# Fitting a nanobody to a bacterial metallopeptidase

The surface this nanobody covers is a run of exposed strand, bordered by loops and helices, on a metallopeptidase family protein from an Elusimicrobiota bacterium. Every structure and binding verdict here comes from computation, with no experimental measurements behind it.

Target sequence: MDMNQFEKIIEEAFNRIPRKFKKILEKENIRLLPRESVPAAVKDKFKNSIVFGVFIGVPHNKRSIFNIQSEPTRIELYKESFVMAFTEQEEMETQIIKTVIHEIGHYFGFSEDELRNYLV

Starting nanobody: QVQLVETGGGLVQTGGSLRLSCKASGRSFSTYNMGWFRQAPGKERDFVAKISAKDGSTTYADSVKGRFTISRDNASNMVYLLMNNLKPEDTAVYYCAAYQENKSSGNPGRWDIYWGQGTQVTVSS

Backbone model:
Amino acid sequence: MDMNQFEKIIEEAFNRIPRKFKKILEKENIRLLPRESVPAAVKDKFKNSIVFGVFIGVPHNKRSIFNIQSEPTRIELYKESFVMAFTEQEEMETQIIKTVIHEIGHYFGFSEDELRNYLV
Amino acid sequence: QVQLVETGGGLVQTGGSLRLSCKASGRSFSTYNMGWFRQAPGKERDFVAKISAKDGSTTYADSVKGRFTISRDNASNMVYLLMNNLKPEDTAVYYCAAYQENKSSGNPGRWDIYWGQGTQVTVSS
Repeated sequence: MDMNQFEKIIEEAFNRIPRKFKKILEKENIRLLPRESVPAAVKDKFKNSIVFGVFIGVPHNKRSIFNIQSEPTRIELYKESFVMAFTEQEEMETQIIKTVIHEIGHYFGFSEDELRNYLV
Repeated sequence: QVQLVETGGGLVQTGGSLRLSCKASGRSFSTYNMGWFRQAPGKERDFVAKISAKDGSTTYADSVKGRFTISRDNASNMVYLLMNNLKPEDTAVYYCAAYQENKSSGNPGRWDIYWGQGTQVTVSS
């Protein structure tokens, strides 16, 4: 699977994200950024893990303190991790949706239990 | 934590067969999905085969389907990869992996994975 195919799977997964979370991504200008590989810093932080994605940026509650970010707020999704864990597009799409909802939840301070209610 | 040790690699002629074994130590072996992955020189680590913890269902990469068979024995904490009709492109370091969703954190953005140190398979023409 190349990066173009991965980007297409992300687009199809995005179409399946519950409307509440799509509106959050749009309103807050949070981008989904596909990456080929998991960065070394992320691998070092999460040893013995398949890391599907991470939130990059200033958490929502700290944005009210101050000011312009130097880089875009984004959710990075790692092709390497999805290919390692899945071979089928539907399973990848489901995991992309779960990952995005979870990272949005952490940005806004949702509990793990609140997030599970959206992953049925 | 799970520790994995692969054995059974070696040098084999095209058309030959090998059986790789993976011994798992640690608790809860039966709850892990088990897989074989391989890495040829200068390439990314590629999926080969996996066997589900839930129902024992198997999945294979297209390049090995019909030639390779994954199996597991939960009583002995063993995973096997029977490799038939080997080809030069099967030359790689083969890794056993144990992985599952991280249930204790409930974090769907990360799964636990543990790797063996690998065993070399070399298929000569």

Numbering is sequential along each chain, with no antibody scheme applied. The binder's CDR3 loop lies along the target's N48 to F52 stretch and reaches the helix bearing H102, while CDR2 and the framework sit near the target's M84 to T87. The starting nanobody is our first lead, and each design modifies the current lead.

## Design 1: D55N + G106N

The D55N + G106N variant is predicted to bind more tightly than the starting nanobody. In CDR2, D55 had no stable contact, whereas N55 hydrogen-bonds to the target's E88, plausibly because a neutral amide suits an acidic neighbor. In CDR3, N106 rests against the target's E112, which glycine only grazed, and its backbone hydrogen-bonds to H102. Either swap could be responsible, and both carry forward.

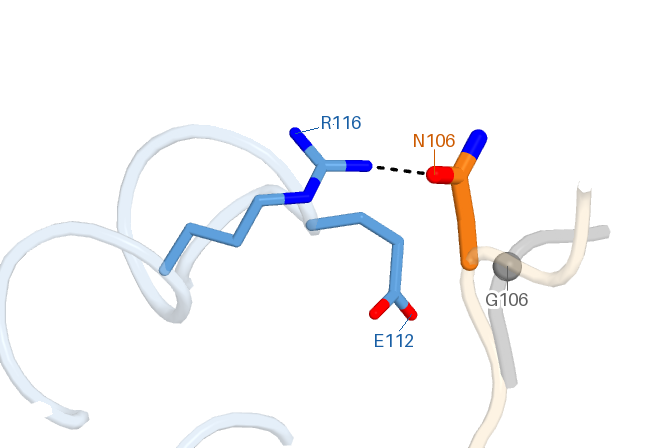
G106N near the target's E112 and R116, with the old side chain in gray, the new one in orange and target residues in blue. These views use one predicted model apiece and draw its polar contacts as dashes; the description keeps to bonds found in a majority of the models.

## Design 2: S57T + I113T

With S57T + I113T, the binder is predicted to grip far worse. Position 57 touches the target's T87 either way. In CDR3, T113 keeps isoleucine's backbone bond to the target's N48 and adds hydrogen bonds to the N48 and S49 backbone, but stops packing against N48. Those polar additions may be poor compensation for a smaller hydrophobic side chain. The lead stands.

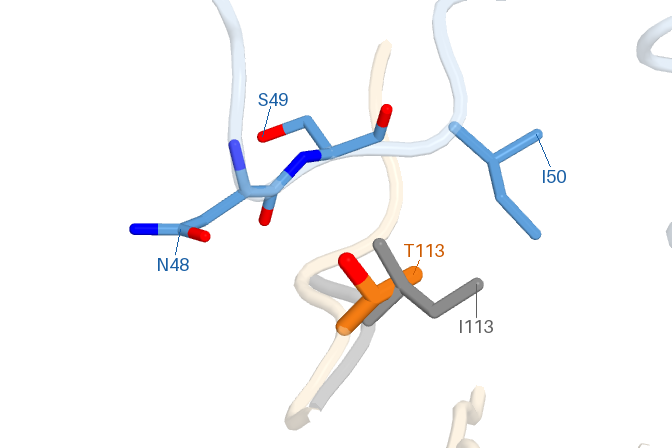
I113T beside the target's N48, S49 and I50.

## Design 3: S57G + G109P

In the S57G + G109P variant, predicted recognition of the target improves. G57 gives up contact with the target's T87. In CDR3, P109 keeps glycine's backbone bond to the target's F52 and lays its ring against T99 and E103, perhaps stiffening the loop too. The neighboring P108 trades contacts with the target's Q95 and H102 for F46 and V51. Both swaps join the lead.

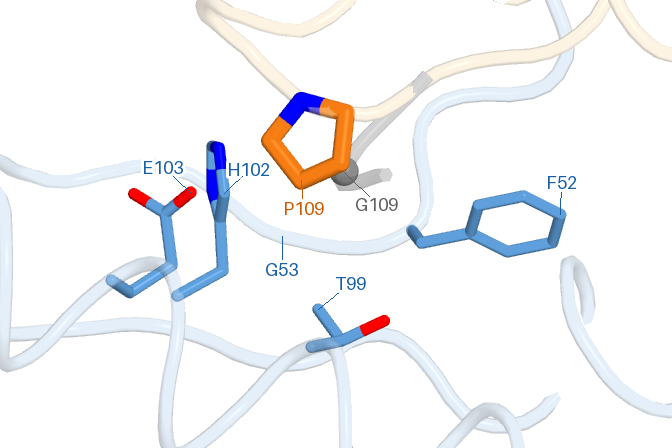
G109P among the target's F52, G53, T99, H102 and E103.

## Design 4: W111M + Y114H

The W111M + Y114H variant is expected to bind far less tightly than the current lead. The binder's W111 spreads its broad ring across the target's I50, F52, A85 and F86. Slimmer methionine keeps the backbone bond to I50 but packs against only F52 and A85. Position 114 has no stable contact before or after, so an underfilled hydrophobic patch is the likelier cause. Neither swap stays.

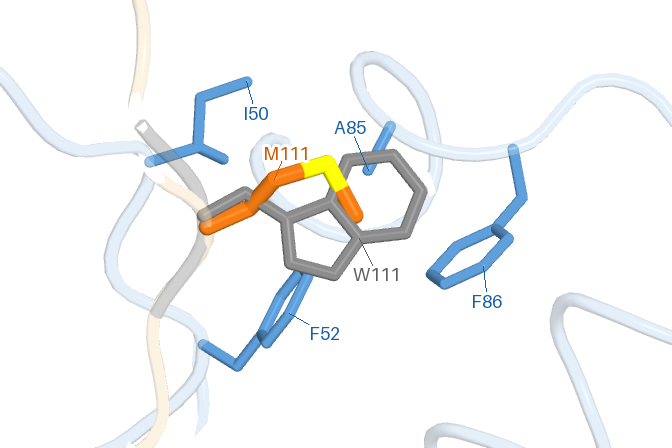
W111M against the target's I50, F52, A85 and F86.

## Design 5: S52Y + D112T

With S52Y + D112T, the modelled grip is worse. In CDR2, Y52 leans on the target's T87, which serine only brushed, and hydrogen-bonds to E91. Position 112 stays at the fringe of the target's N48. The binder's W111 loses its packing against I50, but the contacts offer no clear explanation. The lead is unchanged.

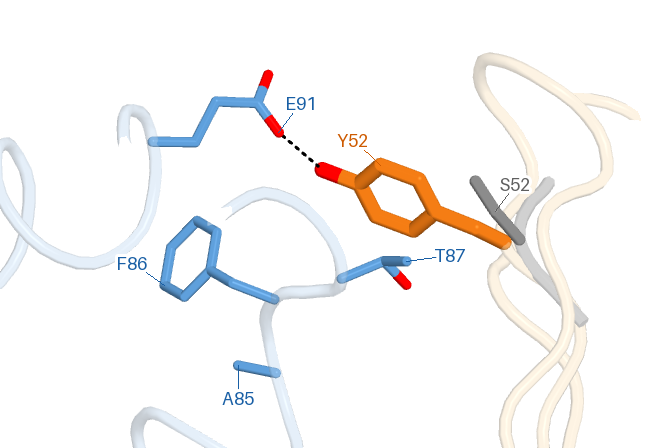
S52Y near the target's A85, F86, T87 and E91.

## Design 6: R110Q + D112S

In the R110Q + D112S variant, predicted recognition is far poorer. The binder's R110 lies against the target's F46, S49 and V51, a reminder that arginine's long side chain can pack as well as carry charge. Q110 finds no lasting contact, while position 112 still just skims N48. The nanobody shifts position, suggesting that arginine helps seat it. Both swaps are dropped.

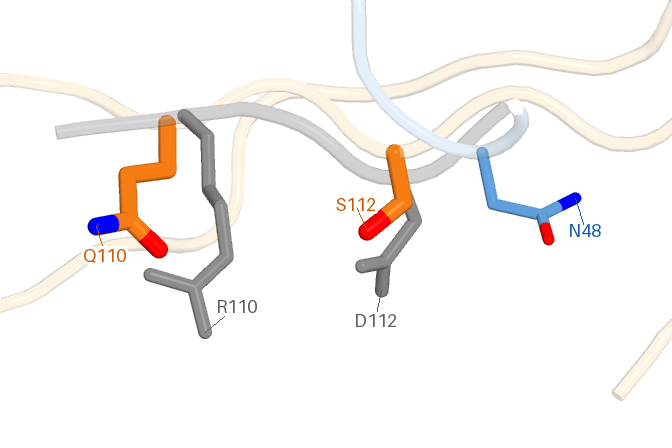
R110Q + D112S near the target's N48, with the old binder overlaid on the new pose.

## Design 7: T59L + Y99D + P109A + I113Y

This variant is predicted to bind far less tightly than the current lead. D99 loses tyrosine's hydrogen bond to the target's M84 backbone and puts a charge beside hydrophobic I50. A109 gains backbone bonds to the target's G53 and E103 but gives up proline's packing on T99 and E103. Y113 keeps isoleucine's contacts, and position 59 remains peripheral. Positions 99 and 109 are plausible suspects, though neither is isolated. The lead stands.

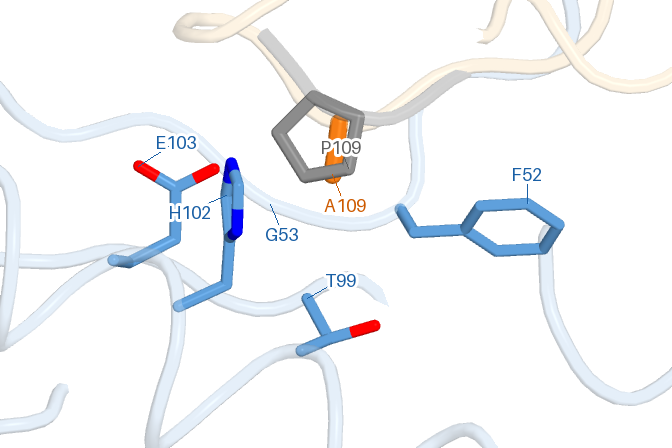
P109A among the target's F52, G53, T99, H102 and E103.

## Design 8: S28T + R110N

With S28T + R110N, the binder is expected to grip far worse. Position 28, in CDR1, has no stable target contact in either form. Short N110 only grazes the target's S49, leaving arginine's contacts with F46 and V51 unreplaced, and the pose moves. That points toward position 110 as the cause. Neither swap is kept.

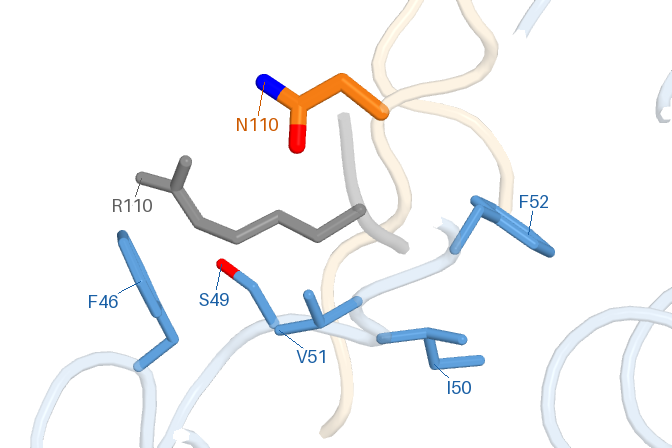
R110N beside the target's F46 and S49 to F52.

## Design 9: N106G + R110Q

In the N106G + R110Q variant, modelled recognition is poorer. Returning to glycine removes the backbone bond to the target's H102, and Q110 again fails to replace arginine's packing. The binder shifts, and its K54 loses a salt bridge to the target's E91, showing how CDR3 swaps can disturb contacts elsewhere. The lead stays.

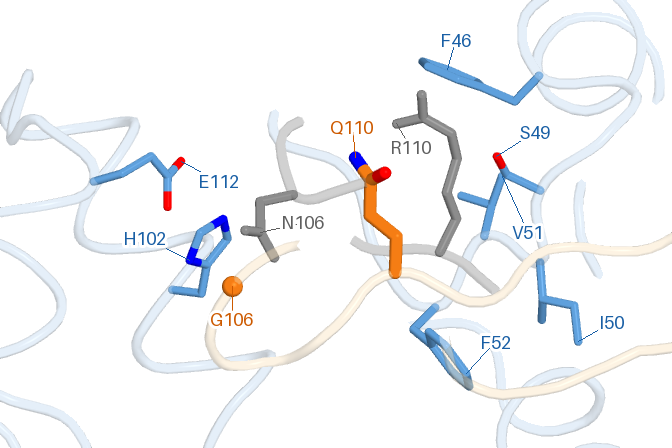
N106G + R110Q near the target's F46, S49, V51, H102 and E112.

## Design 10: K50T + N106Y + W111P + D112E

This variant is predicted to bind far less tightly, and no reliable binding position emerges, so its contacts cannot be read. In the lead, K50 hydrogen-bonds to the target's V83, M84 and F86 backbone, N106 bonds to H102, and D112 is marginal. Proline at 111 lacks both tryptophan's broad ring and a backbone NH, which could disrupt pairing with the target's I50. All these swaps are discarded.

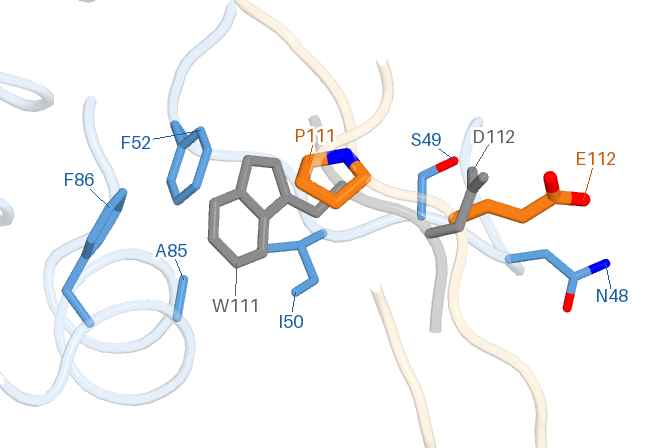
W111P + D112E near the target's N48 to I50, F52, A85 and F86.

## Design 11: N106G + R110N

With N106G + R110N, the predicted grip is worse. Neither new residue holds the target, so the bond to H102 and the packing on F46, S49 and V51 disappear as the pose slides. Compared with design 9, only position 110 differs, and neither amide appears to stand in for arginine. The lead is unchanged.

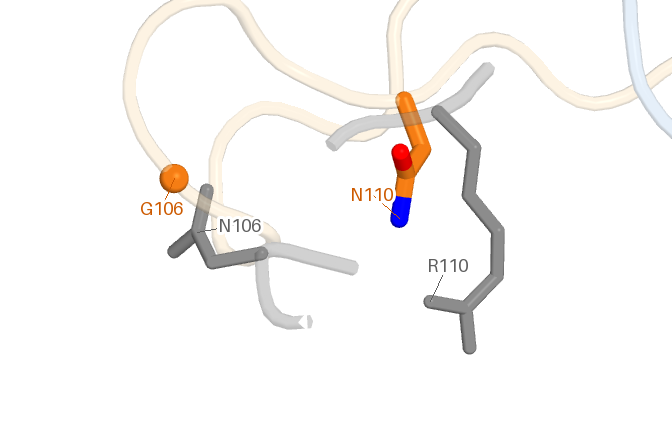
N106G + R110N with the old binder overlaid on the new pose and no target residue near enough to draw.

## Design 12: Y99F + N107S + P109G + R110N

In this variant, predicted recognition is far poorer. F99 still meets the target's I50 but lacks the hydroxyl to bond with M84. S107 leaves the target's H106, and G109 loses proline's packing and its backbone bond to F52. N110 touches V51 and bonds to the F52 backbone, but misses F46 and S49. The damage may be spread across CDR3, and none of these swaps stays.

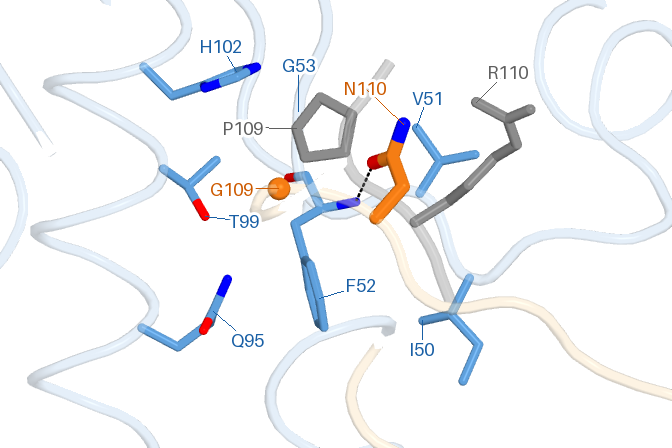
P109G + R110N near the target's I50 to G53, Q95, T99 and H102.

## Design 13: S52I + R110E + D112E + I113D

This variant is expected to bind far less tightly than the current lead. E110 loses arginine's contacts, and the pose shifts. D113 gains a salt bridge to the target's K43 but, of isoleucine's packing partners, keeps only I50. I52 meets the target's T87, and E112 remains marginal. A run of acidic residues probably suits this largely uncharged stretch poorly. The lead stands.

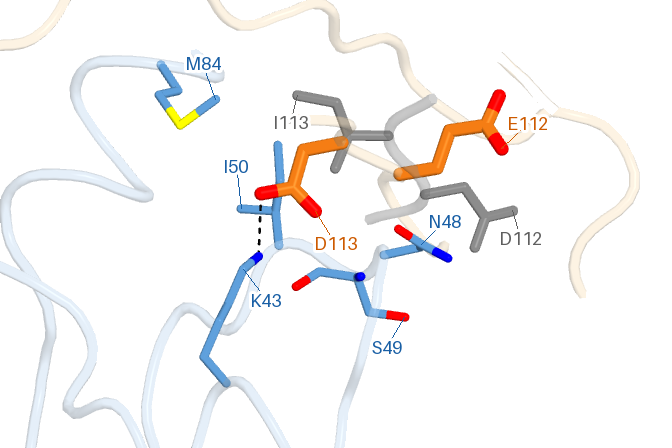
D112E + I113D near the target's K43, N48 to I50 and M84.

## Design 14: M34I + K50P + N102D + N106R

With these swaps, the binder is predicted to grip better. P50 gives up lysine's hydrogen bonds to the target's V83, M84 and F86 backbone, R106 only brushes H102, and positions 34 and 102 of the binder have no stable contacts. Elsewhere, the binder's F47 settles on M84, T59 meets T87, and E44 forms a salt bridge with K43. Removing lysine might allow a closer fit, but the cause is uncertain. All four swaps carry forward.

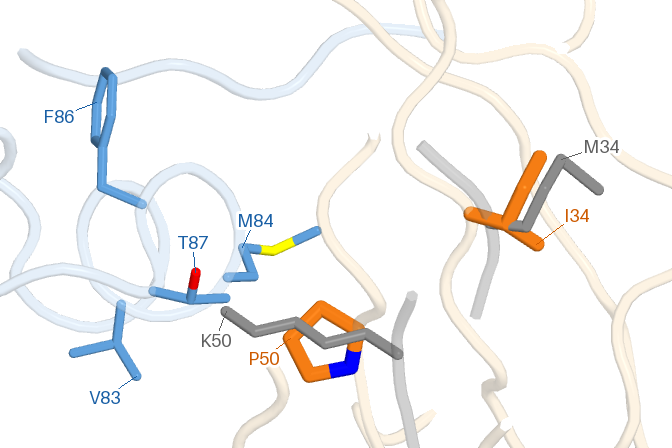
M34I + K50P with the target's V83, M84, F86 and T87.

## Design 15: T59V + R110N

In the T59V + R110N variant, predicted recognition is far poorer. V59 only grazes the target's T87, where threonine packed. N110 retains V51 but loses F46 and S49, and the binder's N107 comes away from the target's H106. Both swaps thin the interface, so either may contribute. Neither is kept.

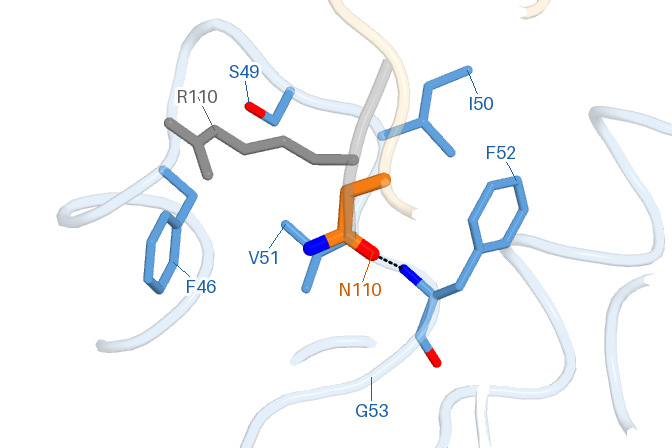
R110N beside the target's F46 and S49 to G53.

## What this target wants

The best design is design 14, which carries M34I + K50P + D55N + S57G + N102D + G106R + G109P. It is predicted to bind far better than the starting nanobody, with a confidently modelled interface.

Final nanobody: QVQLVETGGGLVQTGGSLRLSCKASGRSFSTYNIGWFRQAPGKERDFVAPISAKNGGTTYADSVKGRFTISRDNASNMVYLLMNNLKPEDTAVYYCAAYQEDKSSRNPPRWDIYWGQGTQVTVSS

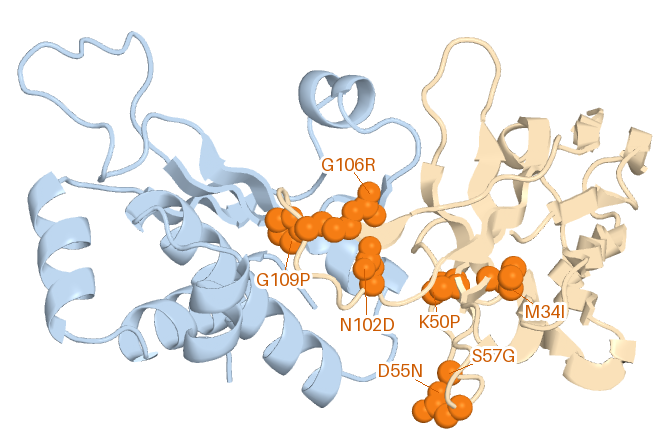
The final complex, with the target in pale blue, the binder in pale orange and side chains changed from the start as orange spheres.

The predictions favor a CDR3 that pairs its backbone with the target's N48, I50 and F52 and packs closely around them. That means proline at binder position 109 against T99 and E103, long arginine at 110 across F46, S49 and V51, broad tryptophan at 111 over F52, A85 and F86, and hydrophobic isoleucine at 113 beside I50. In support, the binder's Y99, F37 and F47 cover the target's M84, while N55 and E44 make polar contacts with E88 and K43.

The predictions discourage shorter or acidic residues at 110, smaller ones at 111, and small polar ones at 113, although these swaps always came with others. Extra hydrogen bonds are no guarantee of improvement, and the best design does without those once made by K50 and N106. Preserving CDR3's packing looks like the safer priority.